A minibinder for a bacterial ArsR-type protein, one replacement at a time

The target is a bacterial HTH arsR-type domain-containing protein, a member of a helix-turn-helix family known for binding DNA.

Target sequence, which may be one domain of the protein: MLLVANPKSIEIQAKLFRGFSDPSRLSILTALHGGALTVSEIVEATGLTQSNVSNHLACLRDCGLVAAEQQGRFVYYELSDKRVGRLLILADELLADVAKGVYECTRYTIKDAKNG

The site is mostly helical, with acidic side chains set among small and nonpolar ones. Facing it are the second and third helices of an 85-residue minibinder.

Starting binder sequence: SEELRRAIERLKKLLRLIKESLRANDPERAMEYFREAKAFFQEVFKDFPKSGESELVRQLRRLRAELLAAFVAIARQRRRKAAQQ

Predicted starting complex, target first:
């Protein structure tokens, strides 16, 4: 049993998390957690533009986080593995339960350092 | 926290209306309720959860998951009705 992470496995894990690190991609992945959807249905669920959705789906497919299946004239996208969806749920639980400090550390609206 | 409890009850009602609309094979009515629920859910999460409200936030998270599953069901029903025309 290997107890020490090798550098390549850590770098691959970091790359995986970078795949999640875009708010538009997270919105798309969240919509797909409910099941398979076409591009136009993802647009309706997320409110993103069709070009934005299509570009991010290409990126997500290349990264292995979504899969595409053609059924008739439509292409349906879905999460490639149930664990992608579970990871998103765990992230939400962390933010709700124990990771309030994560939110505060990002300082989404830092206008003046004096006020925090 | 009473605002959050009231929000949960409203979302539960909207989710029930979505499910009833799907059982009645009326996906457009279900979509109207879904849009209302989505807008209200976004308003509820406008402020990040306050400390000490973890159980209510967990209930909201479960409702979010049910809402997303309901959207897929609506989309599936819309496709089926479009194919019947």
């Amino acid at each position: 049993m290997l107890l020490v992470a090798n550098p390549k496995s850590i770098e691959i894990q970091a790359k995986l998390f970078r795949g999640f690190s875009d708010p538009s991609r997270l919105s798309i992945l969240t919509a797909l957690h409910g099941g398979a959807l076409t591009v136009s249905e993802i647009v309706e669920a997320t409110g993103l533009t069709q070009s934005n959705v299509s570009n991010h789906l290409a990126c997500l497919r290349d990264c292995g986080l979504v899969a595409a299946e053609q059924q008739g004239r439509f292409v349906y996208y879905e999460l490639s593995d149930k664990r992608v969806g579970r990871l998103l749920i765990l992230a939400d639980e962390l933010l709700a339960d124990v990771a309030k400090g994560v939110y505060e550390c990002t300082r989404y609206t830092i206008k003046d350092a004096k006020n925090g | 926290s009473e605002e959050l409890r009231r929000a949960i009850e409203r979302l539960k009602k909207l989710l029930r209306l979505i499910k009833e609309s799907l059982r009645a094979n009326d996906p457009e009515r279900a979509m109207e309720y879904f849009r209302e629920a989505k807008a209200f859910f976004q308003e509820v999460f406008k402020d990040f959860p306050k400390s000490g409200e973890s159980e209510l936030v967990r209930q909201l998270r479960r409702l979010r998951a049910e809402l997303l599953a309901a959207f897929v069901a609506i989309a599936r029903q819309r496709r089926r009705k479009a194919a019947q025309q």

All structures and changes in binding described here come from computation, and none has been measured. Each mutant carries one replacement in the binder and is compared with the incumbent, the best design up to that point.

1. What does Ala65Arg do in helix 3? Prediction: The mutant comes out ahead and becomes the incumbent. Alanine has no lasting contact with the target, whereas arginine lies against target Ile89 and forms a salt bridge with target Asp92. Binder Arg64 loses its own bridge to that aspartate, so the added packing may be what tips the balance.

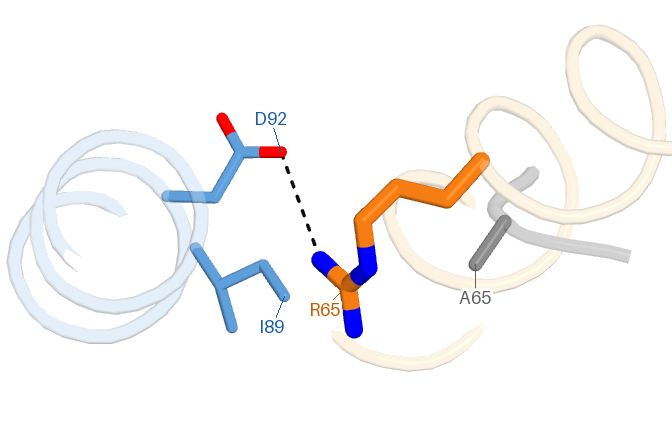
Ala65Arg beside target Ile89 and Asp92, with the old side chain in gray, the new one in orange and target residues in blue. Only one of the repeated predictions is pictured each time, with dashes for its possible hydrogen bonds; only those that persist from model to model count as bonds in the text.

2. How does Phe34Asp fare in helix 2? Prediction: It is disfavored by the calculation, and phenylalanine stays. The ring rests on target Ala45, while aspartate finds no steady partner. Trading a large nonpolar group for a negative charge probably suits this spot poorly, with target Glu44 nearby.

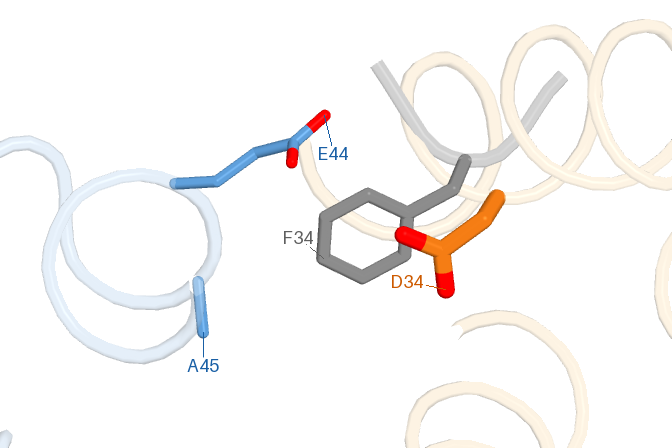
Phe34Asp near target Glu44 and Ala45.

3. What follows from Arg61Leu in helix 3? Prediction: The calculation favors it, making this mutant the incumbent. Arginine touches target Asp92 and Leu95 and pairs with the aspartate's charge; leucine simply leans on the aspartate. Meanwhile, binder Arg64 recovers its bridge to target Asp92, and binder Val57 and Leu68 gain contacts with target Ala96 and Ala31, respectively. Leucine may relieve a crowd of arginines around one acid.

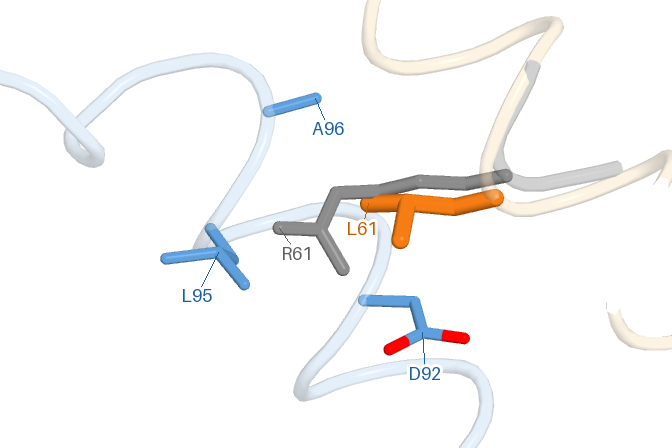
Arg61Leu with target Asp92, Leu95 and Ala96.

4. And Arg79Ile, toward the end of helix 3? Prediction: This mutant comes out far behind and is dropped. Arginine makes a salt bridge with target Glu41, a hydrogen bond to the backbone of target Ala36 and a packing contact with target Tyr76. Isoleucine keeps only the last, suggesting that the polar interactions supply much of this position's value.

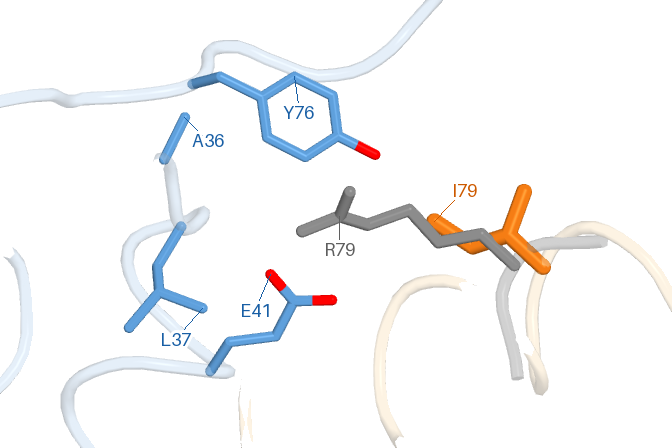
Arg79Ile among target Ala36, Leu37, Glu41 and Tyr76.

5. Does Lys46Leu in helix 2 change the ranking? Prediction: It is about level with the incumbent, which stays. Neither side chain engages the target consistently. The contact with target Ala99 passes from binder Phe48 to binder Pro49, with no evident net benefit.

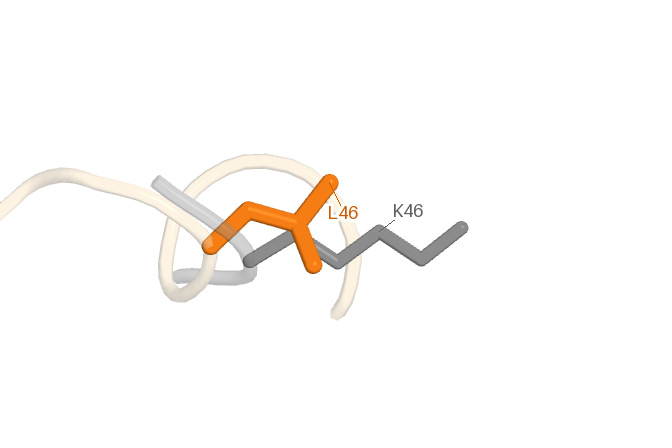
Lys46Leu, with no target residue close enough to draw.

6. Where does Arg35Tyr in helix 2 land? Prediction: The result is roughly a tie, so arginine is kept. A salt bridge with target Glu44 gives way to a hydrogen bond with the same residue, and binder Phe48 loses touch with target Tyr103. One polar partner for the glutamate appears able to stand in for another.

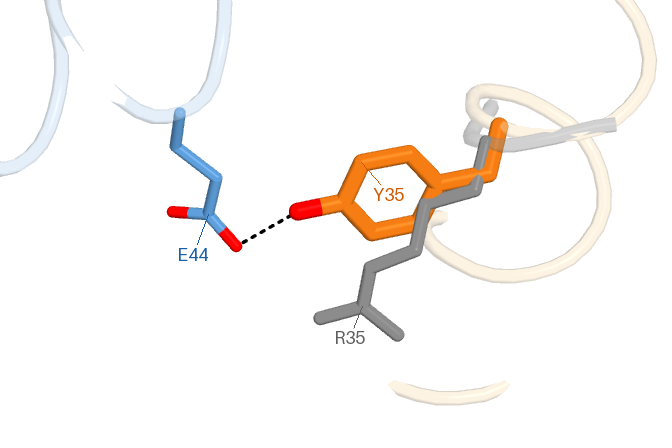
Arg35Tyr next to target Glu44.

7. What happens with Leu68Pro in helix 3? Prediction: The calculation has no clear preference, and leucine remains. Both residues sit against target Thr30 and Ala31. Elsewhere, binder Lys38 shifts its hydrogen bonding from the backbone of target Glu44 to that of target Ala45 and Thr46. Binder Leu61 also reaches target Ala96, and binder Phe34 leaves target Ala45. The preserved packing may explain the tie, though proline usually strains a helix.

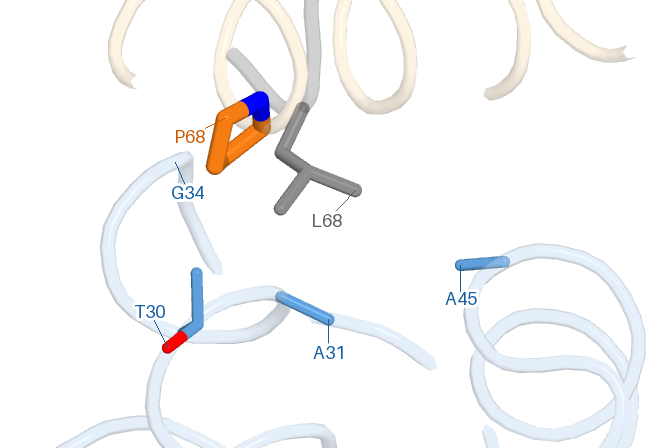
Leu68Pro facing target Thr30, Ala31, Gly34 and Ala45.

8. How does Lys13Arg in helix 1 compare? Prediction: It comes out about even and is not carried forward. Both side chains are positive, and neither holds a target contact. Binder Pro49 takes over from binder Phe48 against target Tyr103, apparently to little effect.

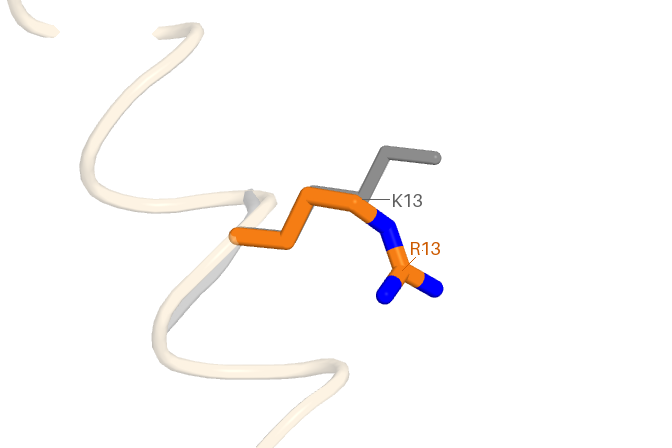
Lys13Arg, with no target residue within drawing distance.

9. What is the effect of Phe71Leu in helix 3? Prediction: The calculation strongly disfavors it, and the incumbent stands. Phenylalanine spreads across target Leu37, Glu41, Glu44 and Ala45, of which leucine reaches only the alanine. Binder Phe34, Phe48 and Arg78 also lose their respective contacts with target Ala45, Tyr103 and Glu44. A broad aromatic ring seems to cover this patch in a way that a smaller, branched side chain cannot.

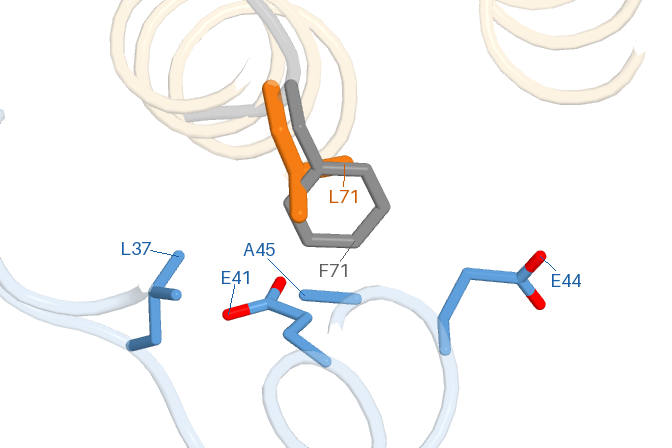
Phe71Leu against target Leu37, Glu41, Glu44 and Ala45.

10. What about Arg78Lys in helix 3? Prediction: The ranking hardly moves, and arginine is retained. The shorter lysine does not maintain the salt bridge with target Glu44, and binder Phe48 slips off target Tyr103. That bridge looks dispensable, perhaps because binder Arg35 also pairs with the glutamate.

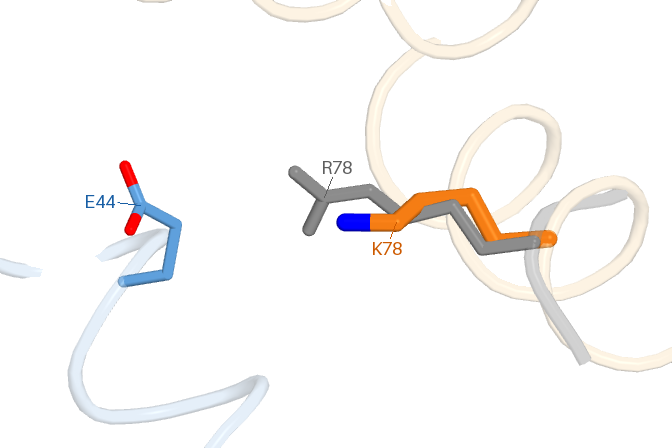
Arg78Lys alongside target Glu44.

11. How does the calculation treat Glu43Gln in helix 2? Prediction: It is neither favored nor disfavored, leaving the incumbent in place. The replacement removes a negative charge, but at a position where neither residue has a regular target partner. Binder Phe48 again parts from target Tyr103 without apparent cost.

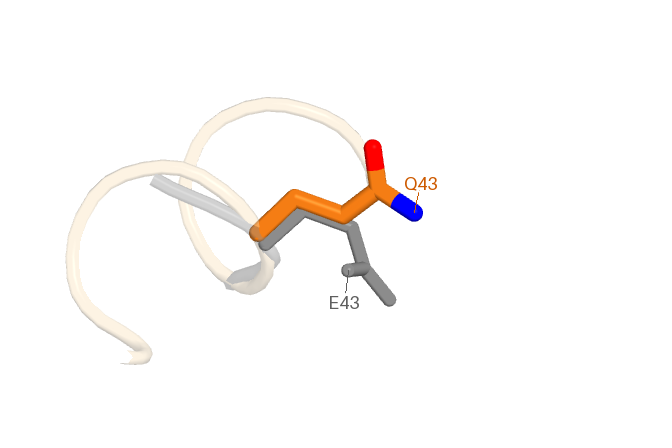
Glu43Gln, with no target residue near enough to show.

12. Where does Phe71Tyr in helix 3 rank? Prediction: The mutant draws roughly level, so phenylalanine stays. Tyrosine covers the same target residues, Leu37, Glu41, Glu44 and Ala45, and adds hydrogen bonds to target Glu44 and the backbone of target Glu41. The ring appears to be what counts; the new bonds may only repay the cost of taking a hydroxyl out of water.

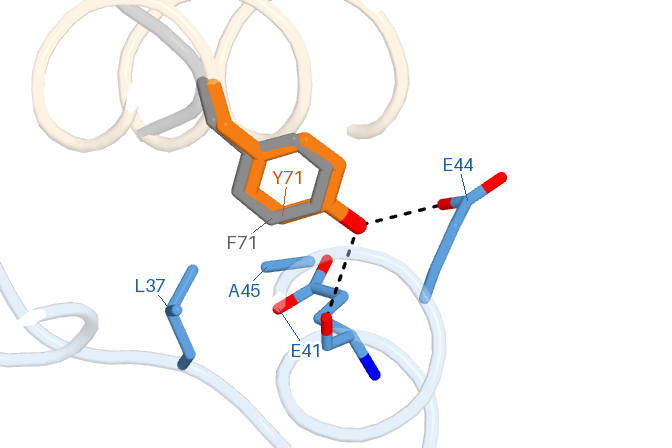
Phe71Tyr with target Leu37, Glu41, Glu44 and Ala45.

13. What comes of Pro49Met in helix 2? Prediction: It comes out ahead and takes over as the incumbent. Proline has no persistent target contact, but methionine settles against target Leu95 and forms a backbone-to-backbone hydrogen bond with target Lys100. Binder Lys46 and Lys50 now meet target Tyr103, while binder Phe48 leaves target Ala99 and Tyr103, and binder Phe34 leaves target Ala45. Both the longer nonpolar side chain and a backbone freed from proline's ring could contribute.

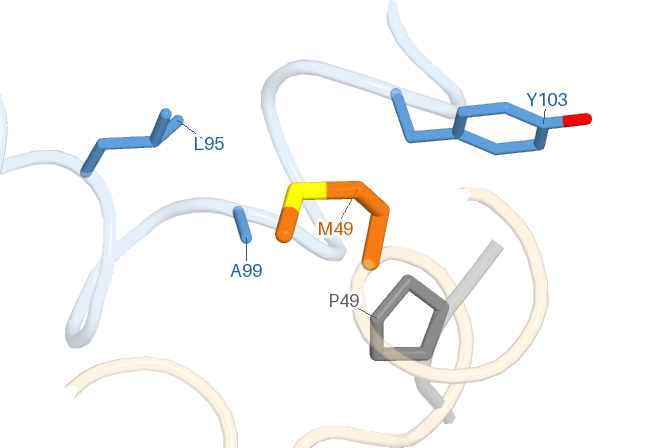
Pro49Met near target Leu95, Ala99 and Tyr103.

14. How does Ala75Tyr do in helix 3? Prediction: The mutant falls behind and is set aside. Both residues touch target Glu41, but with tyrosine present, binder Met31 and Arg78 lose their contacts with target Glu44. Binder Arg79 also trades its hydrogen bond to the backbone of target Ala36 for one to target Tyr76. The bulky ring probably displaces its neighbors.

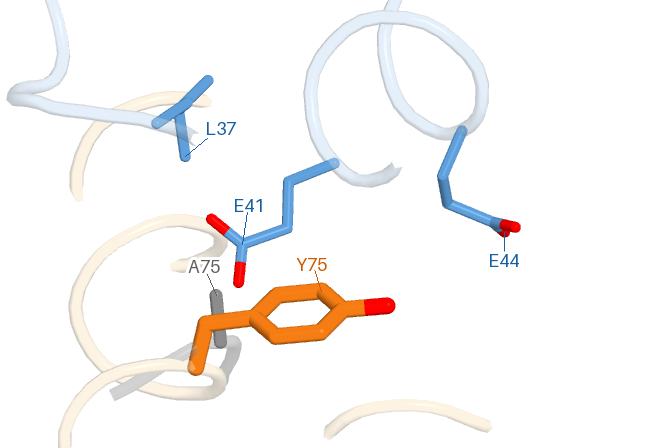
Ala75Tyr beside target Leu37, Glu41 and Glu44.

15. What does Lys46Gly do in helix 2? Prediction: Little changes, and the incumbent holds. Lysine now rests against target Tyr103, and glycine gives up that contact. The tie suggests that this bit of packing contributes little.

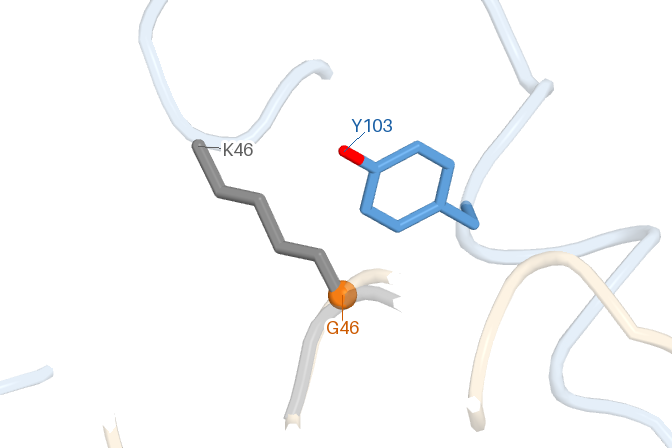
Lys46Gly near target Tyr103.

16. And Lys46Ile at the same position? Prediction: It is on a par with the incumbent and is not adopted. Isoleucine lies against target Tyr103 as lysine does. Together with the leucine and glycine mutants, this points to a position with little preference among the side chains tried.

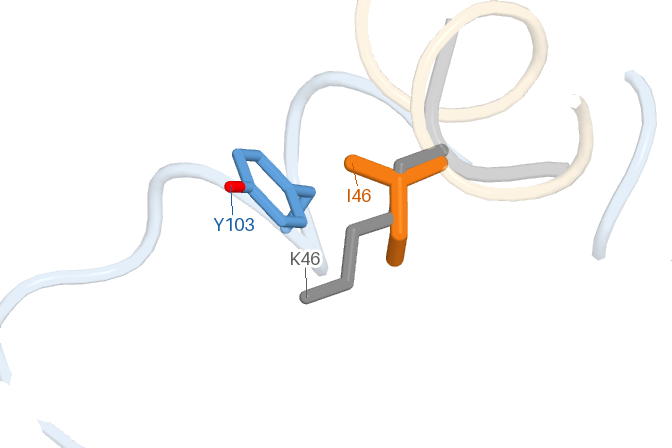
Lys46Ile next to target Tyr103.

The best design overall is mutant 13, which combines Ala65Arg, Arg61Leu and Pro49Met. It comes out far ahead of the starting binder in the prediction, and its interface is modelled with confidence.

Final binder sequence: SEELRRAIERLKKLLRLIKESLRANDPERAMEYFREAKAFFQEVFKDFMKSGESELVRQLLRLRRELLAAFVAIARQRRRKAAQQ

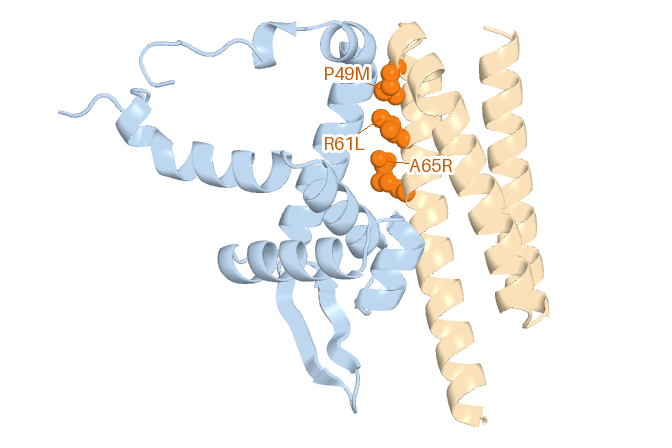
The whole final complex, with the target in pale blue, the binder in pale orange and the side chains that differ from the start as orange spheres.

What does this target want from a binder? The predictions most clearly favor two features of helix 3. One is an aromatic ring at position 71, phenylalanine or tyrosine, spanning target Leu37, Glu41, Glu44 and Ala45. The other is arginine at 79, reaching target Glu41 and the backbone of target Ala36. Across the site, around target Asp92 and Leu95, they favor binder arginine at 65, leucine at 61 and methionine at 49, a blend of charge pairing and nonpolar packing.

The calculation is largely indifferent to the replacements tried at binder positions 13, 35, 43, 46, 68 and 78, so gaining or losing a contact need not change predicted binding. It argues against aspartate at binder position 34 and a bulky tyrosine at 75, and most strongly against giving up the ring at 71 or the long, charged side chain at 79.